Nanobody variants against Migration and invasion enhancer 1

The target is Migration and invasion enhancer 1 from Nematocera, possibly a single domain of it: MSQREELNQKPHVDIEYCNVCNSKPQCLELAGLIREQIPEAEVVCRTGRRGSFEVQINDTLVHSKLSSLAFPRYEEVVQNVRNARDGLPVNKVTEQPITDCVVQ

The starting nanobody, numbered sequentially along its chain: EVQVVESGGGLVQPGGSLRLSCAASGFSFSISHNAIAWYRQAPGNQHERVAIIDDDGNAEYPDSVKGRFTISRDNAKNTGYLQMNSLKSEDTAVYYCARIVEDEYTGVVDIYWGQGTQVTVSS

Predicted starting complex, target first:
Amino acid sequence: MSQREELNQKPHVDIEYCNVCNSKPQCLELAGLIREQIPEAEVVCRTGRRGSFEVQINDTLVHSKLSSLAFPRYEEVVQNVRNARDGLPVNKVTEQPITDCVVQ
Amino acid sequence: EVQVVESGGGLVQPGGSLRLSCAASGFSFSISHNAIAWYRQAPGNQHERVAIIDDDGNAEYPDSVKGRFTISRDNAKNTGYLQMNSLKSEDTAVYYCARIVEDEYTGVVDIYWGQGTQVTVSS
């Protein structure tokens, strides 16, 4: 049984987003949620490919809008950042549901 | 030295309105490269974002306040505003302004928080 004391690691989160798609607000929203709940995390929002919203945590890709065509569930991204802070594995994030009739 | 100061909170009855202000100073660059967001926190709850406006003027709101709250910014005064209409008891919270700054070259995001202003909606 391992004893996790804590390992206050500083997660590095890199979010590539599509500026021409007006995805900067989504990046800043997710970055704000991460920094509010995991203040030790460094979050980088950078412009990139058309259609992108690609989230990497410590160089592990946990979400790709280029592949999934959807934004990630933000709370799952935050949980993965928390896992990374605690020295636990990070996993692929599930997509936001498509059940909303206001999808654009 | 960066300072972010909220004002405009107070006691108001249900159905009333308040306008919050978020003044900032001490940035070494214009706020046109910053997003302004408003968060709120009621006792026992986590922070909830209630509005965000980016440097191009695009605003987003959660469904809980959409149609009732309006965020705006005056870049000449380095000030953001939150107009809150049709207030409900559920809107009672401490409201915090956040200035979200993205470095143009590296993309690193910093957040500067105010100290909060109390909004109480009570009959």

All structures and changes in binding described here are computed predictions, with none measured in the laboratory.

Q: What does D to I at position 54, in the binder's CDR2, do?

A: The mutation is predicted to be neutral, so the starting design remains the reference, the best so far. D54 rests against target P25, whereas I54 only grazes it, and binder H47 loses its hold on target E36. The acid appears dispensable in this pose.

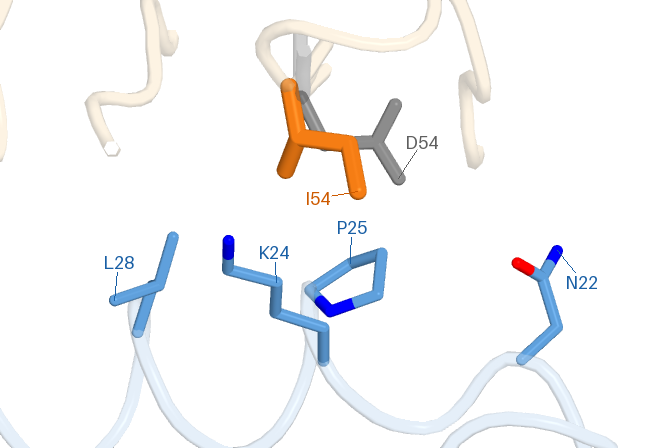
D to I at position 54, with the old side chain gray, the new one orange, and target K24, P25 and L28 blue. The close-ups each come from a single predicted structure, whose polar contacts are dashed; some don't hold up in repeat predictions, and the text doesn't count them.

Q: How does I to A at position 52, also in CDR2, fare?

A: It ranks far worse and is dropped. I52 makes only light contact with target E29, yet the alanine candidate cannot be placed reliably on the target. That slight contact does not explain so large a loss.

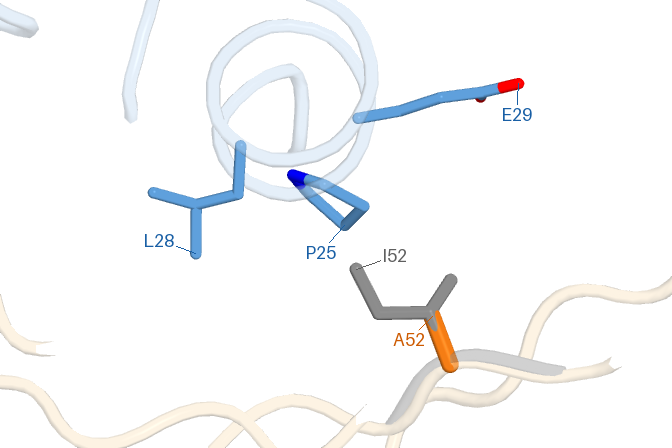
I to A at position 52, overlaid on the reference pose beside target P25, L28 and E29.

Q: What about G to E at position 107, in CDR3?

A: This candidate scores far below the reference. G107 forms a main-chain hydrogen bond with the backbone of target C45, and with glutamate no dependable complex emerges. A charged side chain may be hard to accommodate against this target strand.

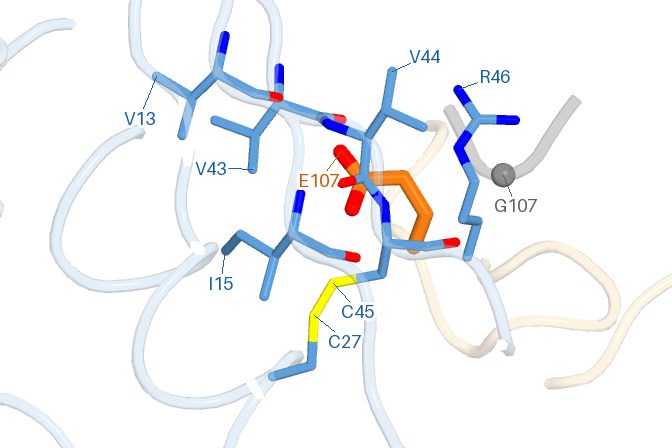
G to E at position 107, overlaid on the reference pose near target V43, V44, C45 and R46.

Q: What follows from D to H at position 55, in CDR2?

A: The mutation is predicted to be deleterious and is not kept. D55 lies just within reach of target K24, while the histidine candidate's placement is uncertain. Removing a negative charge near that lysine is a plausible cause.

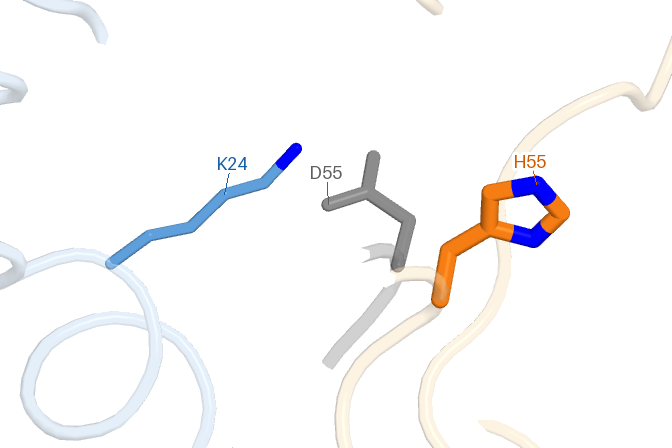
D to H at position 55, next to target K24.

Q: Where does E to L at position 60, in CDR2, rank?

A: It ranks far better and becomes the reference. E60 hardly reaches target Q26, but L60 settles against target P25, Q26 and C101. Leucine probably suits the nonpolar proline ring and its surroundings better than a charged group does.

The nanobody also shifts. Binder D54 now meets target K24, binder D56 forms a salt bridge with that lysine, and binder N58 reaches target N22. In exchange, binder H47 leaves target E36, and binder E102 gives up its salt bridge with target K24.

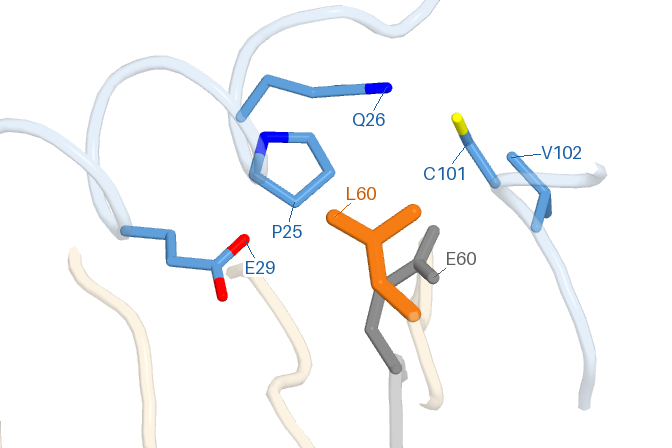
E to L at position 60, among target P25, Q26, E29 and C101.

Q: With L60 in place, what does N to G at position 58 do?

A: The candidate comes out far behind in the prediction. In CDR2, N58 lies against target N22 and P25, both of which glycine scarcely contacts. The missing side chain, or a more flexible backbone, could be responsible.

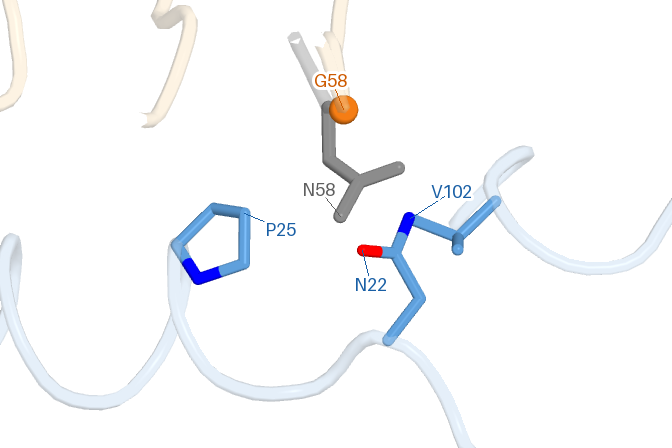
N to G at position 58, beside target N22 and P25.

Q: How do N to D at position 58 and V to E at position 108 fare together?

A: The pair ranks worse, and neither is kept. D58 retains the contact with target N22 but loses P25. In CDR3, position 108 trades packing against target E42 for a salt bridge with target R35. A new salt bridge evidently guarantees no gain, though either mutation could carry the cost.

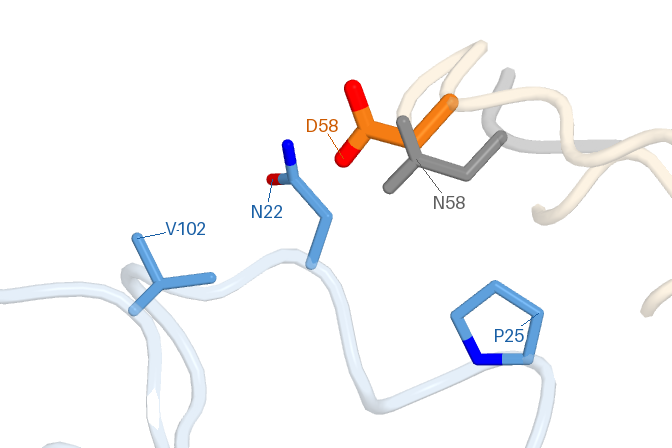
N to D at position 58, with target N22 and P25.

Q: What about G to M at position 107 with V to L at position 108?

A: This candidate is a better predicted binder, and both mutations enter the reference. M107 skims target V43, V44 and C45, as glycine does in the shifted pose, and L108 leans on target E42, as valine does. These unchanged contacts neither explain the gain nor assign it to one mutation.

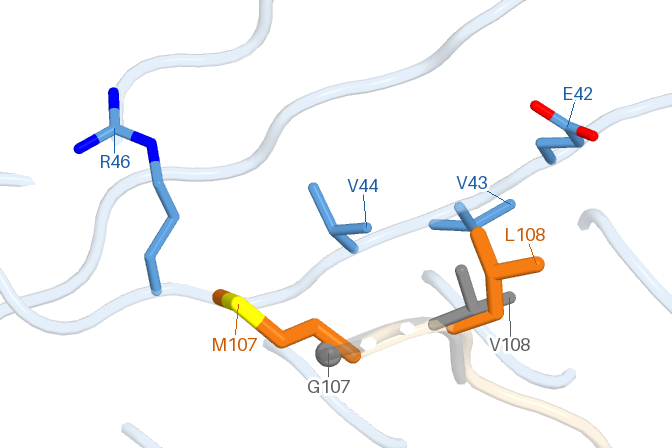
G to M at position 107 and V to L at position 108, along target E42, V43, V44 and R46.

Q: What comes of L to Q at position 60 with L to V at position 108?

A: The combination scores far below the reference. Q60 still meets target P25 and Q26 and adds a hydrogen bond to the backbone of target N22, while binder D54 loses target P25. V108 leaves target E42 for A31 and R35, and its backbone hydrogen bonds to target R35 and V43. The added bonds do not rescue the pair, whose separate effects are unresolved here.

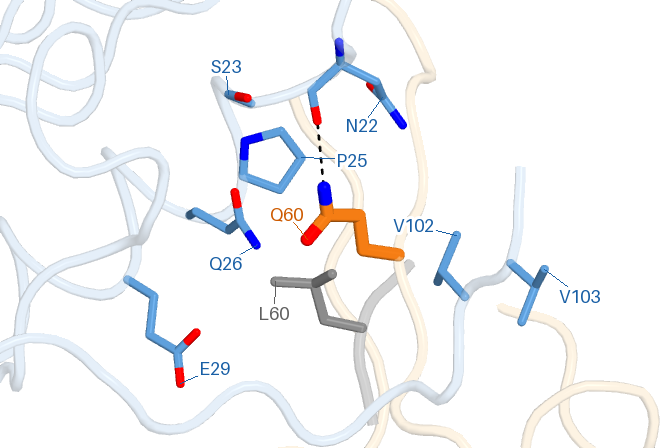
L to Q at position 60, near target N22, P25 and Q26.

Q: How does L to Q at position 108 compare?

A: It ranks about level, so L108 stays. Instead of touching target E42, glutamine lies against target R35 and hydrogen bonds to the backbone of V43. Binder V109 loses its own backbone bond to that valine, while binder H33 gains target L28, and binder Y39 and I100 gain target E29. The gains and losses may cancel.

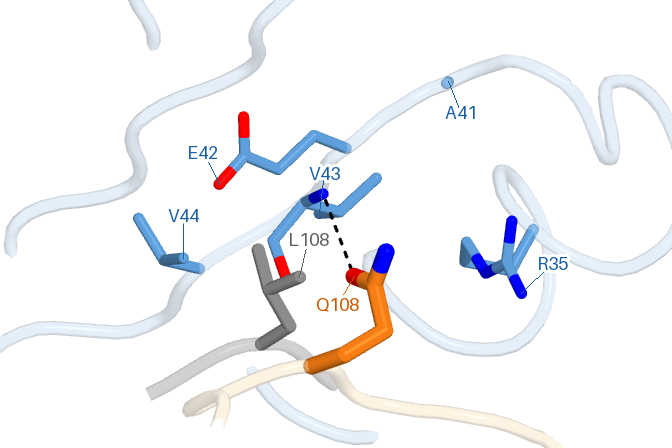
L to Q at position 108, with target R35, E42 and V43.

Q: What is the effect of A to Y at position 35, in CDR1?

A: It is predicted to be strongly deleterious. Binder A35 sits against target L28, and the tyrosine candidate has no trustworthy docked arrangement. There is probably room for a methyl group against this helix but not for an aromatic ring.

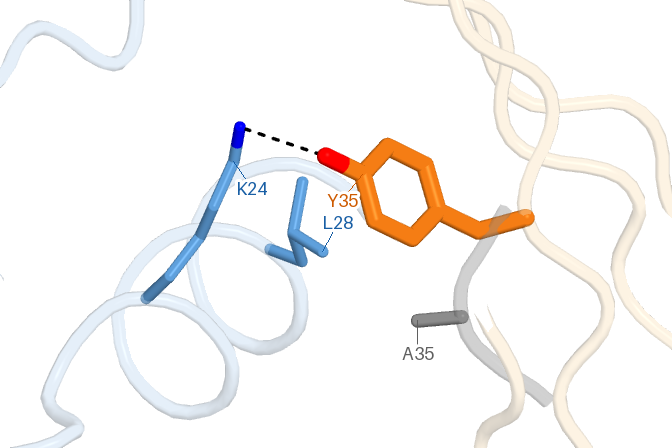
A to Y at position 35, beside target K24 and L28.

Q: And E to Y at position 102, in CDR3?

A: The candidate is a poorer predicted binder and is set aside. E102 only brushes target C45, whereas Y102 hydrogen bonds to its backbone and presses on target L28. Binder V109 loses its contact with that leucine, suggesting that the ring disturbs existing packing.

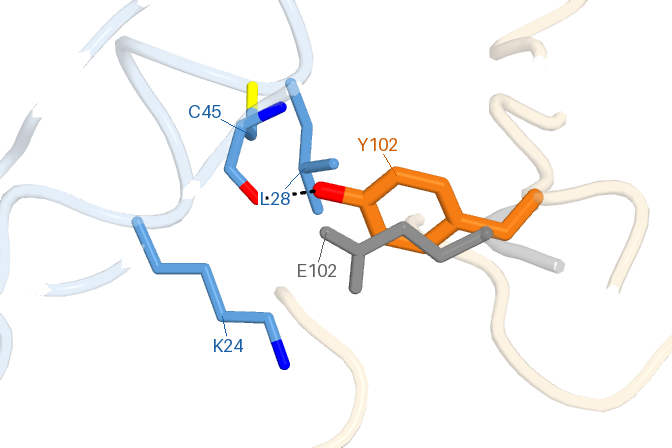
E to Y at position 102, with target K24, L28 and C45.

Q: What does L to V at position 108 do by itself?

A: It ranks far worse. V108 leaves target E42, contacts target A31 and pairs with the backbone of V43. Binder T106 bonds to target C45 and binder E102 reaches target L28, but binder A35 and V109 both lose L28, and V109 also loses target A31.

CDR3 seems to slip along the target strand. With M107 present, a longer side chain such as leucine or glutamine may hold the loop better than valine, which branches next to the backbone. This mutation could also account for the result of its earlier pairing with Q60.

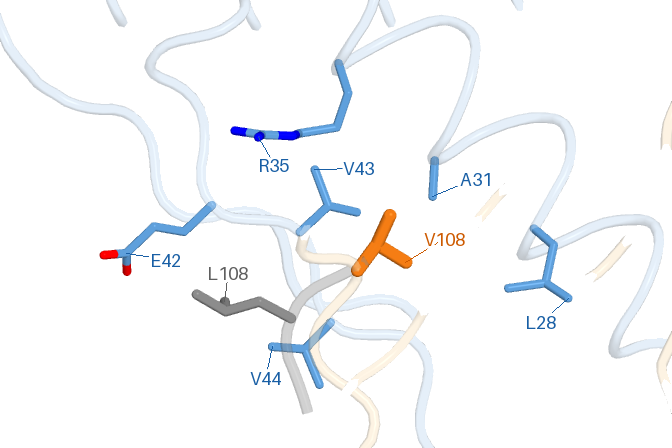
L to V at position 108, among target L28, A31, E42 and V43.

Q: How does D to K at position 54 fare?

A: It falls far behind in the prediction. D54 contacts target P25, and with lysine the binding mode becomes uncertain. Since isoleucine is tolerated in the starting design, the likelier problem is a positive charge near target K24, although the pose has shifted since that comparison.

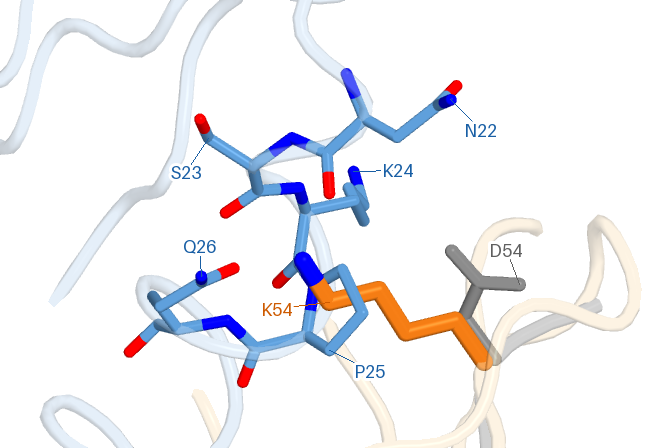
D to K at position 54, overlaid on the reference pose near target N22, K24 and P25.

Q: What about I to Y at position 111, in CDR3?

A: This mutation scores far below the reference. I111 covers target G32, while tyrosine lies against target E36 instead. Binder V109 gains a backbone hydrogen bond to target R35 but loses target L28. Isoleucine may better fit the shallow hollow that glycine leaves on the helix.

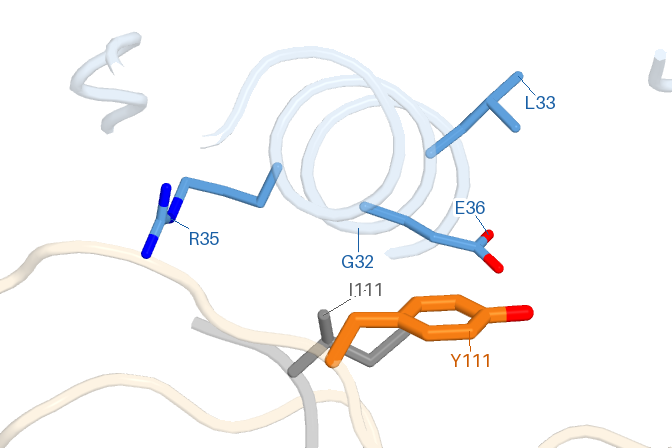
I to Y at position 111, beside target G32, R35 and E36.

Q: Where does E to Q at position 102 rank?

A: It ranks better and is carried into the reference. The faint contact with target C45 becomes a hydrogen bond to its backbone, and binder V109 now rests on that cysteine too. Glutamine is about the size of glutamate but can donate a hydrogen bond, so it probably supplies the bond without tyrosine's bulk.

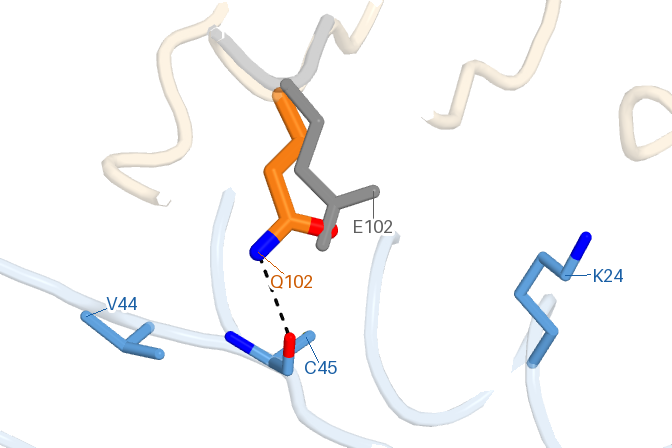
E to Q at position 102, with target K24, V44 and C45.

Q: What follows from N to Y at position 58 with Q to I at position 102?

A: Together they give a much poorer predicted binder. Y58 touches target N22 and P25 but lacks asparagine's hydrogen bond to N22. I102 exchanges the bond to target C45 for contact with target L28. Binder V109 gains target V43, but binder H33, D54 and D56 all lose contacts with target K24. The lost polar interactions may matter, though neither mutation can be singled out.

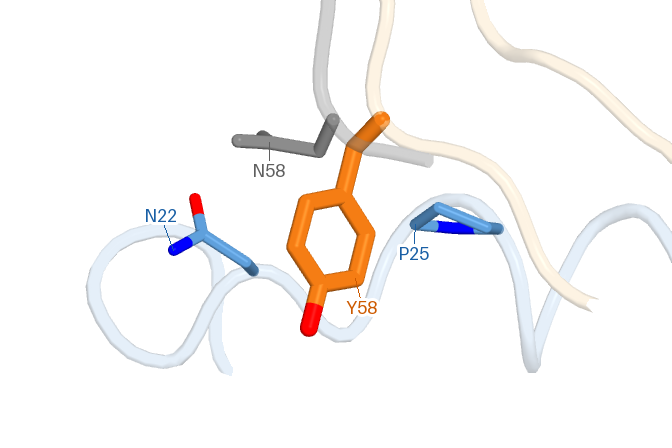
N to Y at position 58, next to target N22 and P25.

Q: And Q to F at position 102 alone?

A: It is predicted to be strongly deleterious. Phenylalanine lies against target L28, and its side chain cannot make the bond to target C45. Binder H33 parts from target K24, and binder N58 gains target P25 but loses its hydrogen bond to target N22. Nonpolar contact appears a poor substitute for the amide here.

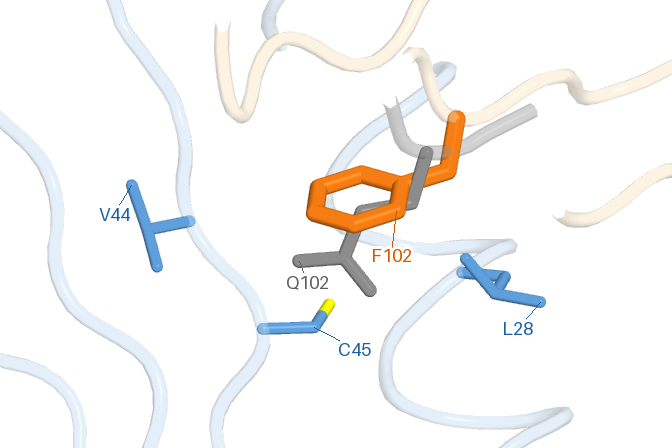
Q to F at position 102, near target L28, V44 and C45.

Q: How do L to W at position 60 and L to K at position 108 fare together?

A: They come out far behind in the prediction. L60 nestles against target P25, Q26 and Q104, whereas tryptophan merely grazes Q26. K108 stays against target E42 and adds a salt bridge to it, while binder V109 loses target L28. Tryptophan may be too large for its site, but the pair does not isolate its effect.

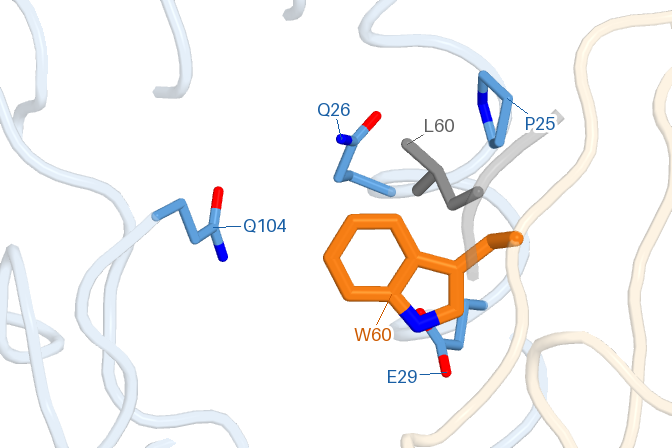
L to W at position 60, with target P25, Q26, E29 and Q104.

Q: Which candidate ranks best overall?

A: It is the one combining E to L at position 60, E to Q at position 102, G to M at position 107 and V to L at position 108. It is a far better predicted binder than the starting design, and its interface is modelled with confidence.

Its sequence is: EVQVVESGGGLVQPGGSLRLSCAASGFSFSISHNAIAWYRQAPGNQHERVAIIDDDGNALYPDSVKGRFTISRDNAKNTGYLQMNSLKSEDTAVYYCARIVQDEYTMLVDIYWGQGTQVTVSS

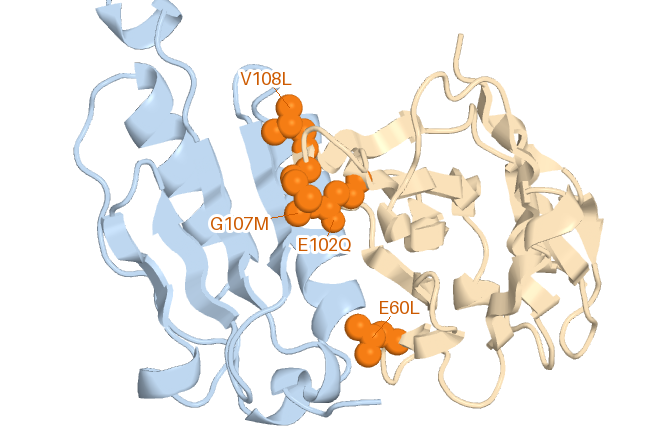
The whole final complex, with the target pale blue, the binder pale orange and the side chains that differ from the start as orange spheres.

Q: What does this target want from a binder?

A: In CDR2, the predictions favor leucine at position 60 against target P25 and Q26, isoleucine at 52 against target P25 and E29, and asparagine at 58 bonding to target N22. Binder H33, D54, D55 and D56 give target K24 a polar, largely acidic surround, with D55 and D56 forming salt bridges.

Along the target helix from L28 to E36, they favor closely fitted nonpolar side chains: a small alanine at binder position 35 and isoleucine at 111. Binder I100 and V109 also cover target L28, and binder R49 and D110 form salt bridges with target E29 and R35 respectively, though these binder positions are untested.

At the target strand from E42 to C45, the predictions favor a hydrogen-bonding amide at binder position 102 and leucine or glutamine at 108. Binder M107 is compatible, with no benefit shown on its own.

They disfavor trimming binder positions 52 or 58, lysine at 54, histidine at 55, glutamate at 107, valine at 108 beside M107, and the aromatic rings tried at 35, 102 and 111. Several poorer candidates gain a hydrogen bond or salt bridge while binder V109 loses target L28, so a new contact is best weighed against the packing it displaces.